# Reviewing a minibinder against a DUF1617 family protein

The target is a DUF1617 family protein from Actinomycetes. Its site combines a helical face, carrying both hydrophobic and charged side chains, with a neighboring loop whose backbone is open to hydrogen bonding.

Target sequence: MAIAIENRYLPPLIPFLENMPLAGAQSRARSKLLGMVTLAFQGLALAERELVTEYATCDENGQPIIGEDSTFTLQNPESADAYVAAREELMSERTILTGDTYEGHYLALQTLLTEYAEPLTGDDASVYDHLCDAIDQAVSEKP

Starting minibinder, 67 residues: GPEKFPLDLKIYEILKDYIERIMAYAAGELTEEEFPDFDPEAVEKILPKIEAFVKMVDELKEQRDKR

The predicted pose of the binder on its target:
């Protein structure tokens, strides 16, 4: 059983999971998942940095030059479509969440998501739907 | 002017702060509230990537400050 998350969902999952109002065993199950997501996001962030460095205007040390508006420019303007496509490919890839876990943890996550009654709007709804699908798929992938 | 592309450093900084808090809990520095239920072996696997991530955020932030 393995939870597979599209990379684009890893960043918003962290605040979503952290802000879930849970107690007891449900809070511990959420905290374990949050640790797994955090690890996967760190890998994504490093891969995004590597991708940006490949395309961006860089300083003398090879680091991307980032403006005060949190933007960068391309070293070769003709590469814009290639950069956009490469970033979309990275964000569409699935990362398998790693860490020691067990069937009971996945079932506890299914239960807490099914019982989650807080209002979901916009991006939170998409994050919730994606997480539910990923956990359901992981549970259905029995040995 | 040249086309600009976003790299949202604010999200990276927020996640860095959260990750540093996790590291403090895992290192046994908790004195004010209950710590997360992390397996020590899982923390060992996370720690090298946390350090690389924190370093990356600091480097990108330093580049922004140069203009």
């Amino acid at each position: 059983m393995a939870i597979a998350i599209e990379n684009r969902y890893l960043p918003p999952l962290i605040p979503f999971l952290e802000n879930m109002p849970l107690a007891g065993a449900q809070s511990r199950a959420r905290s374990k998942l949050l640790g797994m997501v955090t690890l996967a996001f760190q890998g994504l962030a490093l891969a995004e940095r590597e991708l940006v460095t490949e395309y961006a205007t860089c300083d003398e040390n090879g680091q991307p030059i980032i403006g005060e508006d949190s933007t960068f420019t391309l070293q070769n303007p003709e590469s814009a479509d290639a950069y956009v496509a490469a970033r979309e490919e990275l964000m569409s890839e699935r990362t398998i969440l790693t860490g020691d876990t067990y069937e009971g943890h996945y079932l506890a996550l299914q239960t807490l998501l099914t019982e989650y009654a807080e209002p979901l709007t916009g991006d939170d709804a998409s994050v919730y739907d994606h997480l539910c699908d990923a956990i359901d798929q992981a549970v259905s992938e029995k040995p | 002017g040249p086309e600009k592309f976003p790299l949202d450093l604010k999200i990276y900084e927020i996640l860095k702060d959260y990750i540093e808090r996790i590291m403090a809990y895992a290192a046994g520095e908790l004195t004010e509230e209950e710590f997360p239920d992390f397996d020590p072996e899982a923390v060992e696997k996370i720690l090298p990537k946390i350090e690389a991530f924190v370093k990356m955020v600091d480097e990108l932030k330093e580049q922004r400050d140069k203009r």

Every structure and binding effect described here is computed rather than measured. Each variant is built on, and compared with, the best design so far, called the working design.

## P2E

Binder Pro2, in the N-terminal loop, rests against target Thr73. Glutamate here leaves predicted binding about the same and is not kept. Glu2 finds no lasting partner, suggesting that the proline contact is dispensable.

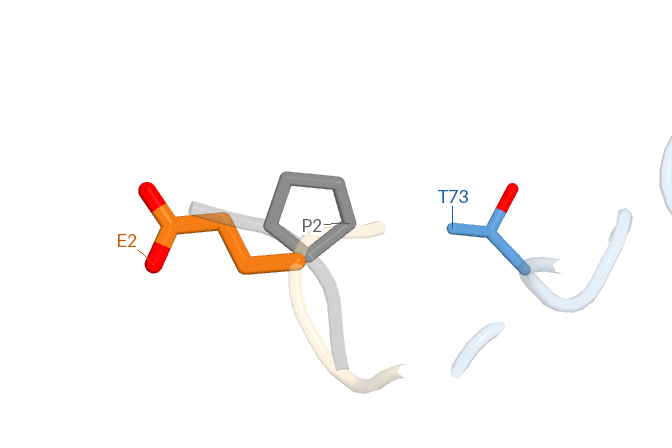
P2E beside target Thr73, with the old side chain gray, the new one orange and target residues blue. These views use one predicted model apiece and draw its polar contacts as dashes; the discussion ignores those that don't recur across predictions.

## F5W

In the same loop, binder Phe5 pairs its backbone with target Phe72 and nestles among that residue, Leu74, Ala80 and Tyr83. The calculation disfavors tryptophan, so Phe5 stays. The new ring cannot be placed reliably, leaving the cause unclear.

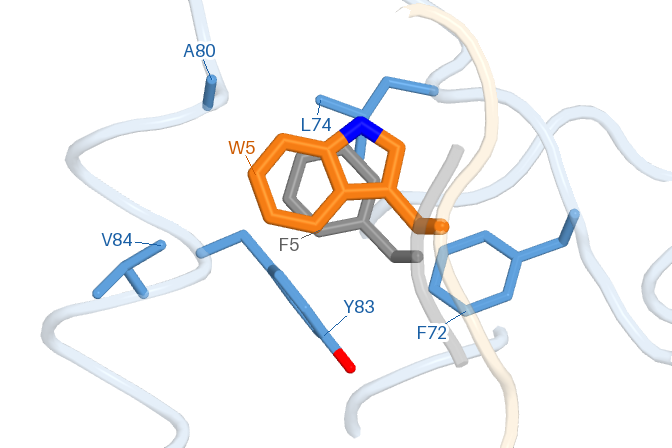
F5W among target Phe72, Leu74, Ala80, Tyr83 and Val84.

## I11S

Ile11, in binder helix 1, has no consistent target contact. Serine is expected to help greatly, and this variant becomes the working design. Ser11 lies against target Phe41, while binder Leu60 and Gln63 gain contact with target Ile66. A smaller side chain may let the binder seat more closely.

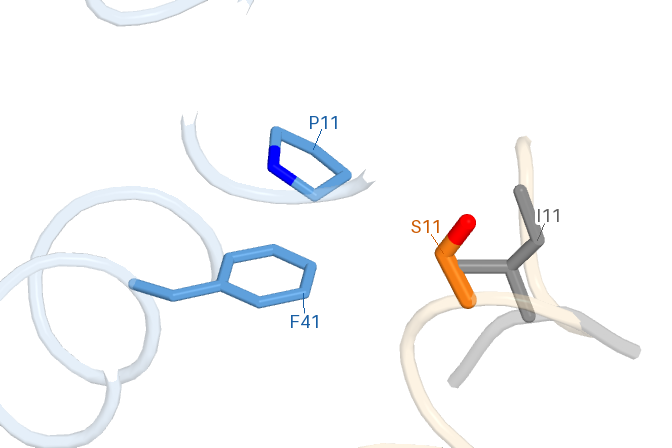
I11S near target Pro11 and Phe41.

## F5Y + A52Q + R67Q

Binder Phe5 occupies the pocket by target Phe72, Ala52 in helix 3 grazes target Leu46, and terminal Arg67 meets target Ile65 and Gly67. The predicted effect is positive, and all three changes carry forward. Tyr5 keeps its backbone bond but loses target Ala80, Gln52 reaches target Leu46 more fully, and Gln67 retains target Gly67. The longer side chain at 52 may contribute, but its effect is not isolated.

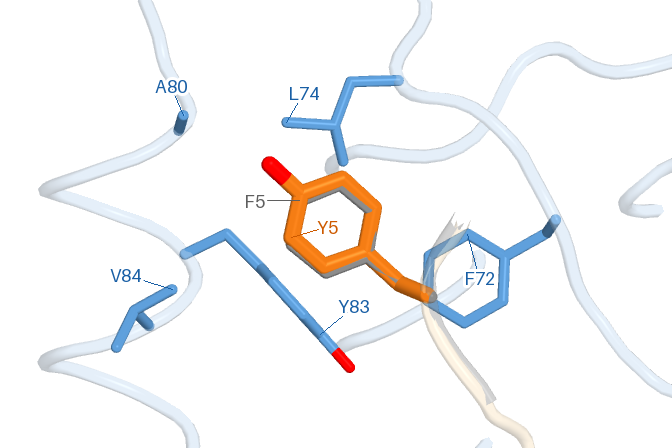
F5Y with target Phe72, Leu74, Ala80 and Tyr83.

## Y18S + D39W

Binder Tyr18, in helix 1, leans on target Glu18 and Leu34, while loop residue Asp39 touches target Ser31 and Lys32. This variant is predicted to bind more weakly and is dropped. Ser18 hydrogen-bonds to target Glu18 but gives up the leucine, and Trp39 holds no stable contact. Lost packing at either position could be responsible.

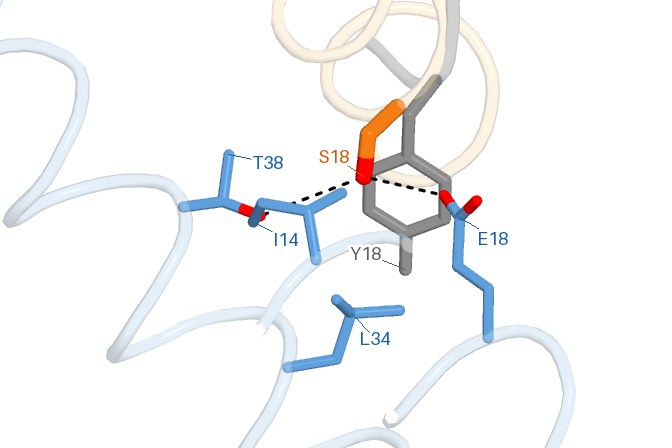
Y18S near target Ile14, Glu18, Leu34 and Thr38.

## Q52L + F53S

In binder helix 3, Gln52 touches target Leu46 and Phe53 covers target Gln42 and Ala45. The pair is expected to hurt badly and is set aside. Leu52 preserves its contact, whereas Ser53 hydrogen-bonds to target Gln42 and no longer reaches the alanine. Removing the aromatic surface is the likelier cause, though neither change is tested alone.

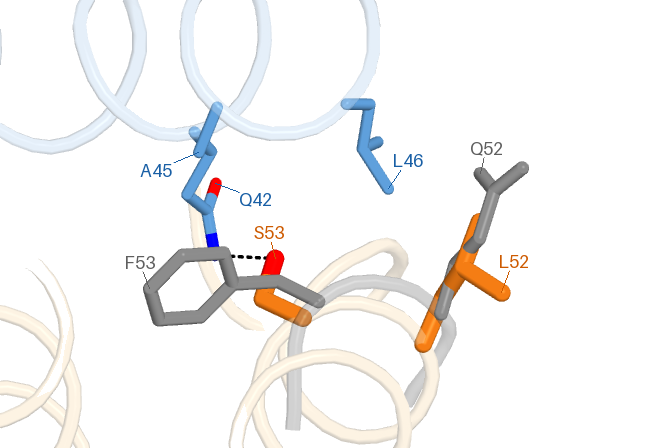
Q52L + F53S facing target Gln42, Ala45 and Leu46.

## I14V + R64P

Binder Ile14, in helix 1, brushes target Ile14 and Pro15; binder Arg64, late in helix 3, lies on target Ile66 and Glu68. The predicted effect is negative, so the working design stands. Val14 remains peripheral, but Pro64 disengages and binder Gln63 loses its hydrogen bond to target Asp59. Proline, which lacks a backbone NH, may distort the helix end.

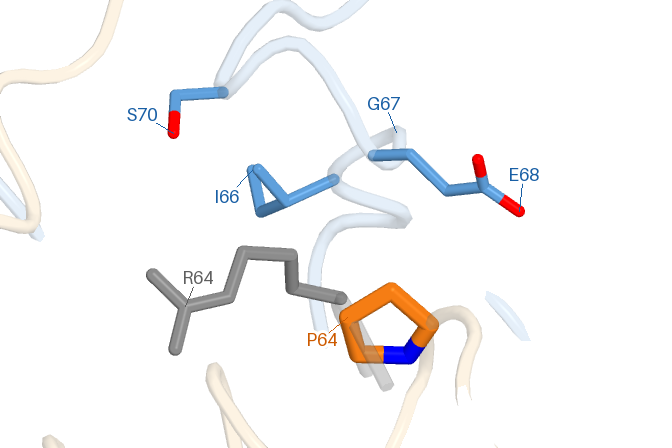
R64P beside target Ile66, Gly67, Glu68 and Ser70.

## Y5F + K49L + Q63R

Binder Tyr5 sits in the pocket, and loop residue Lys49 touches target Leu39, Gln42 and Gly43. Binder Gln63, in helix 3, bonds to target Asp59 and contacts target Pro64 and Ile66. The calculation shows no clear preference, and nothing is kept. Phe5 regains target Ala80, and Leu49 meets target Leu39, Gln42 and Leu46. Arg63 forms a salt bridge with target Asp59 but approaches target Arg49, so attraction and repulsion may cancel.

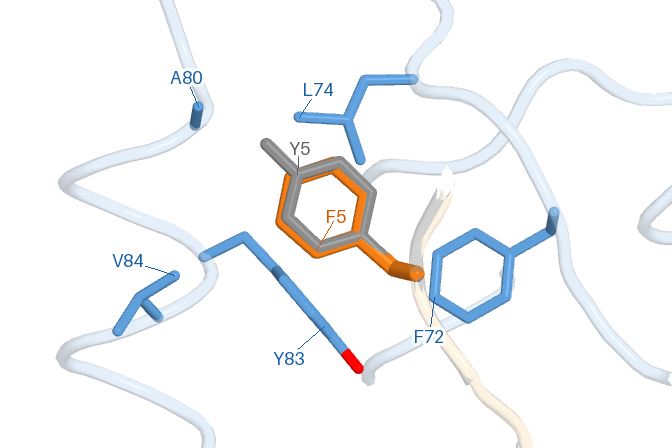
Y5F among target Phe72, Leu74, Ala80 and Tyr83.

## E3N + K4T + F53N

In the binder's first loop, Glu3 skims target Phe72 and Thr73, while Lys4 forms a salt bridge with target Asp69 and touches target Thr71. Binder Phe53 covers target Gln42 and Ala45. The calculation strongly disfavors this variant, which is discarded. Asn3 gains a backbone bond to target Leu74, but Thr4 loses the salt bridge and Asn53 loses target Ala45. Either loss could matter; the latter echoes F53S.

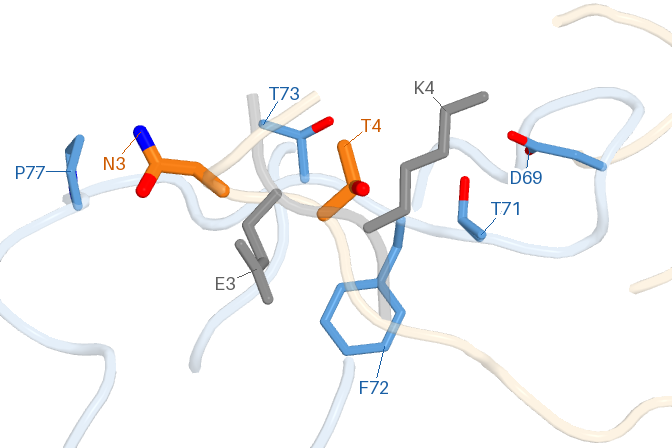
E3N + K4T along target Asp69, Thr71, Phe72, Thr73 and Pro77.

## Y18R + I50A

Binder Tyr18 rests on target Glu18 and Leu34, and Ile50, in helix 3, only just reaches target Gln42. The variant is predicted to bind much more tightly and becomes the working design. Arg18 forms a salt bridge with target Glu18 and lies along target Leu34 and Thr38, while Ala50 stays marginal. Arginine plausibly supplies both charge pairing and packing, although I50A may share the credit.

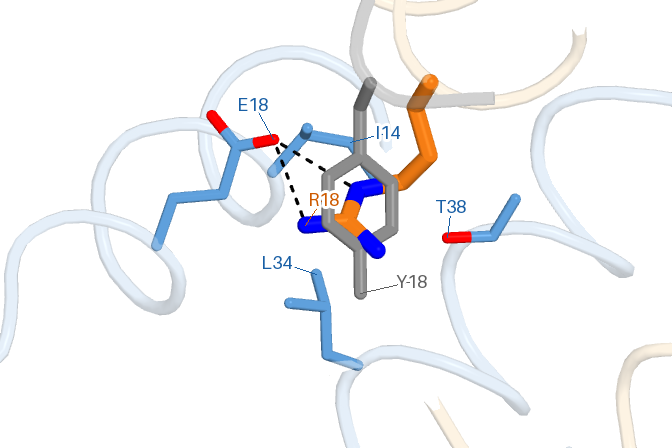
Y18R with target Ile14, Glu18, Leu34 and Thr38.

## L7E + Q63N

Binder loop residue Leu7 pairs its backbone with target Ser70 and touches target Phe72; binder Gln63 bonds to target Asp59. These changes are expected to hurt and are not adopted. Glu7 keeps both contacts and adds target Ile66, while Asn63 bonds instead to the backbone of target Pro64. Binder Glu59 also loses its salt bridge to target Arg49. A charge beside hydrophobic residues, or the shorter amide, could explain the result.

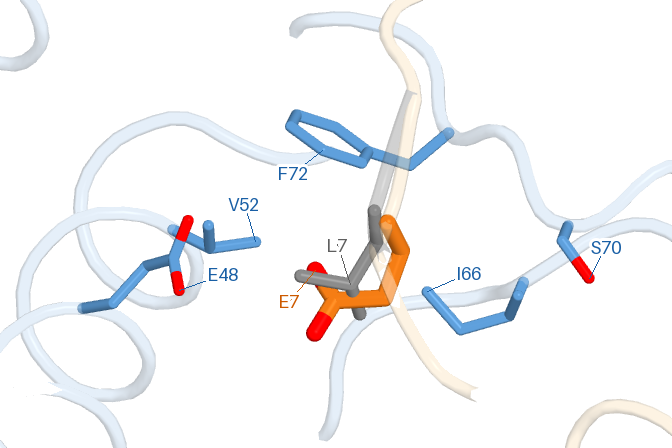
L7E near target Glu48, Val52, Ile66, Ser70 and Phe72.

## S11V + K49S + M56Q

Binder Ser11 touches target Phe41, Lys49 now meets target Leu46, and Met56 in helix 3 spans target Ala45, Leu46 and Arg49. The predicted effect is strongly negative, and none carries forward. Val11 adds target Pro11, Ser49 merely grazes target Gln42, and Gln56 keeps only target Arg49. Lost hydrophobic cover at 56 is a plausible cause, as is restoring a β-branched residue at 11.

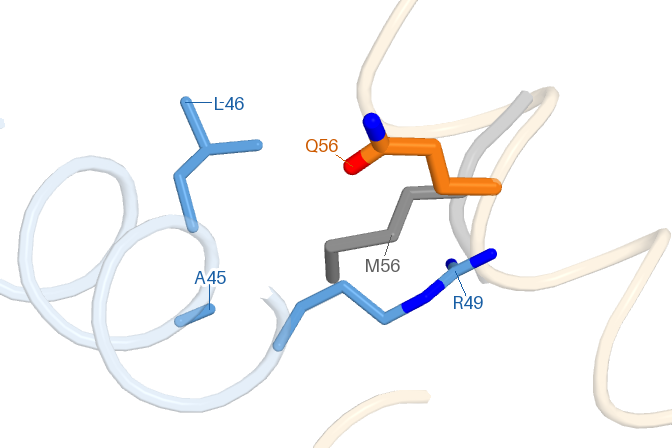
M56Q facing target Ala45, Leu46 and Arg49.

## E3P + K49N + K55D

Binder Glu3 skims target Phe72 and Thr73, Lys49 touches target Leu46, and Lys55 in helix 3 has no regular partner. Predicted binding hardly moves, so the working design stays. Pro3 and Asn49 make only glancing contacts and Asp55 no steady one, consistent with peripheral roles.

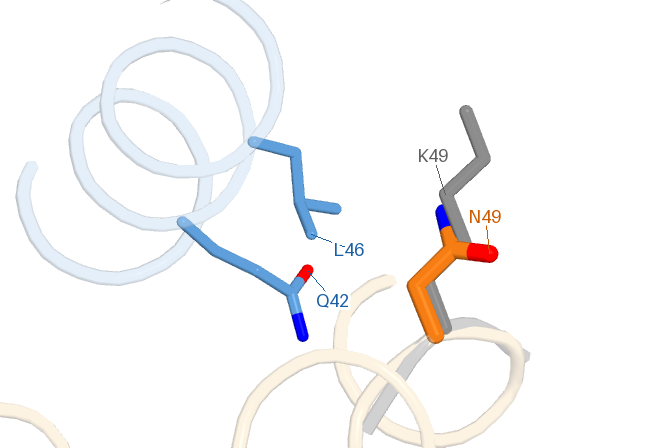
K49N beside target Gln42 and Leu46.

## Y5F + S11P

Binder Tyr5 contacts target Phe72, Leu74 and Tyr83, and Ser11 lies on target Phe41. The calculation rates the pair about level with the working design, which is retained. Phe5 adds target Ala80, and the new proline touches target Pro11 and Phe41. Neither hydroxyl appears essential.

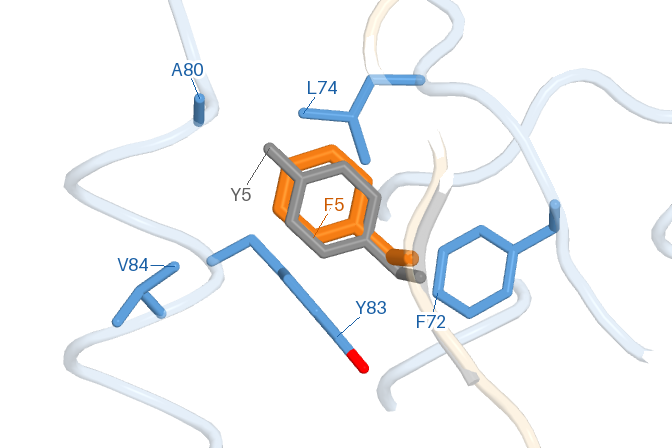
Y5F against target Phe72, Leu74, Ala80 and Tyr83.

## Y5W + E59D

Binder Tyr5 occupies its pocket, while Glu59 in helix 3 pairs with target Arg49. The predicted effect is neutral, and neither change is kept. Trp5 additionally reaches target Ala80 and Val84, while the shorter Asp59 loses the salt bridge. These effects may offset each other. Tryptophan fits here, so size alone does not explain the F5W result.

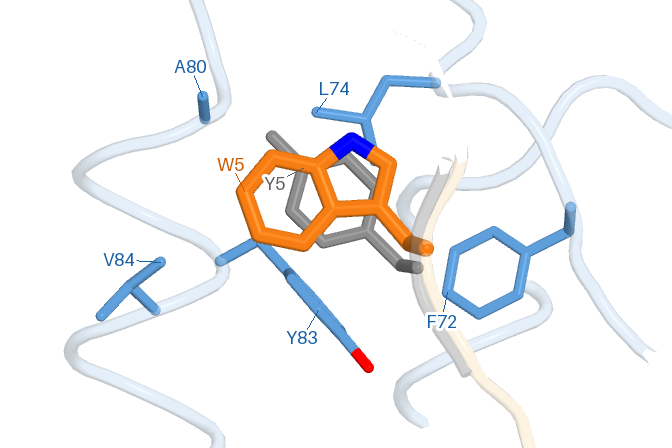
Y5W among target Phe72, Leu74, Ala80, Tyr83 and Val84.

## K49N

Binder Lys49, against target Leu46, now changes alone. Asparagine is expected to make little difference and is not adopted. It only brushes target Gln42 and Leu46, suggesting that the lysine's packing adds little.

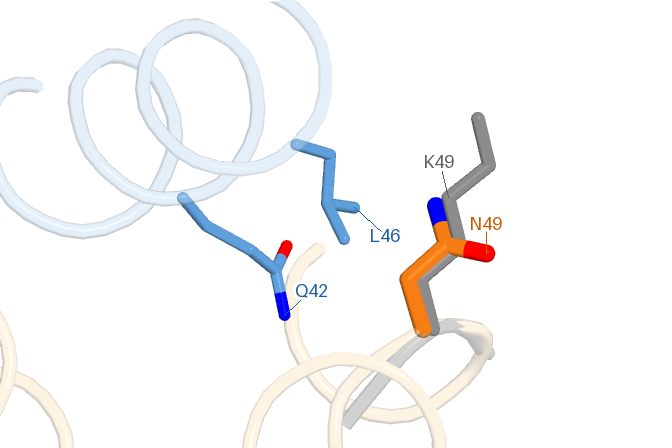
K49N near target Gln42 and Leu46.

## The final design

The best design overall carries F5Y + I11S + Y18R + I50A + A52Q + R67Q. It is predicted to bind far more tightly than the start, with a confidently modelled interface.

Final sequence: GPEKYPLDLKSYEILKDRIERIMAYAAGELTEEEFPDFDPEAVEKILPKAEQFVKMVDELKEQRDKQ

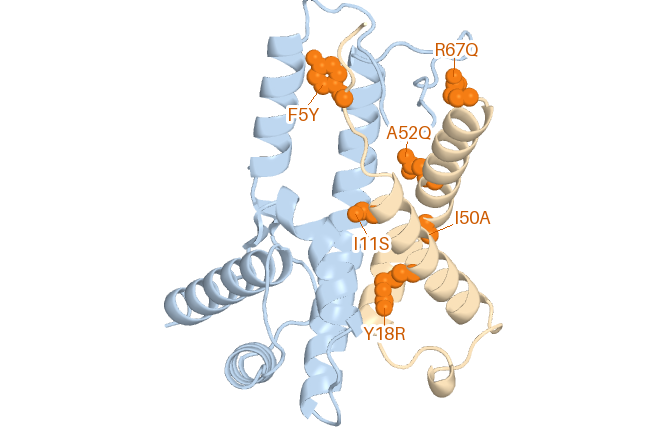
The final complex, with the target pale blue, the binder pale orange and side chains that differ from the start as orange spheres.

## What this target wants

At the target's loop, the predictions favor backbone pairing through binder positions 5 and 7, with phenylalanine or tyrosine at 5; tryptophan gives mixed results. Along the helical face, they favor a compact residue at binder 11, serine or proline, against target Phe41. Combined changes also point to arginine at binder 18 beside target Glu18, and to the large hydrophobic side chains of binder Phe53 and Met56 over target Ala45.

The favored design retains polar links from binder Lys4, Asp39, Glu59 and Gln63 to target Asp69, Lys32, Arg49 and Asp59, respectively. Binder positions 2, 49 and 55 look tolerant. The predictions argue against isoleucine at binder 11 and, less certainly because those changes come in groups, against polar residues at 53 or 56, glutamate at 7, serine at 18, tryptophan at 39 and proline at 64.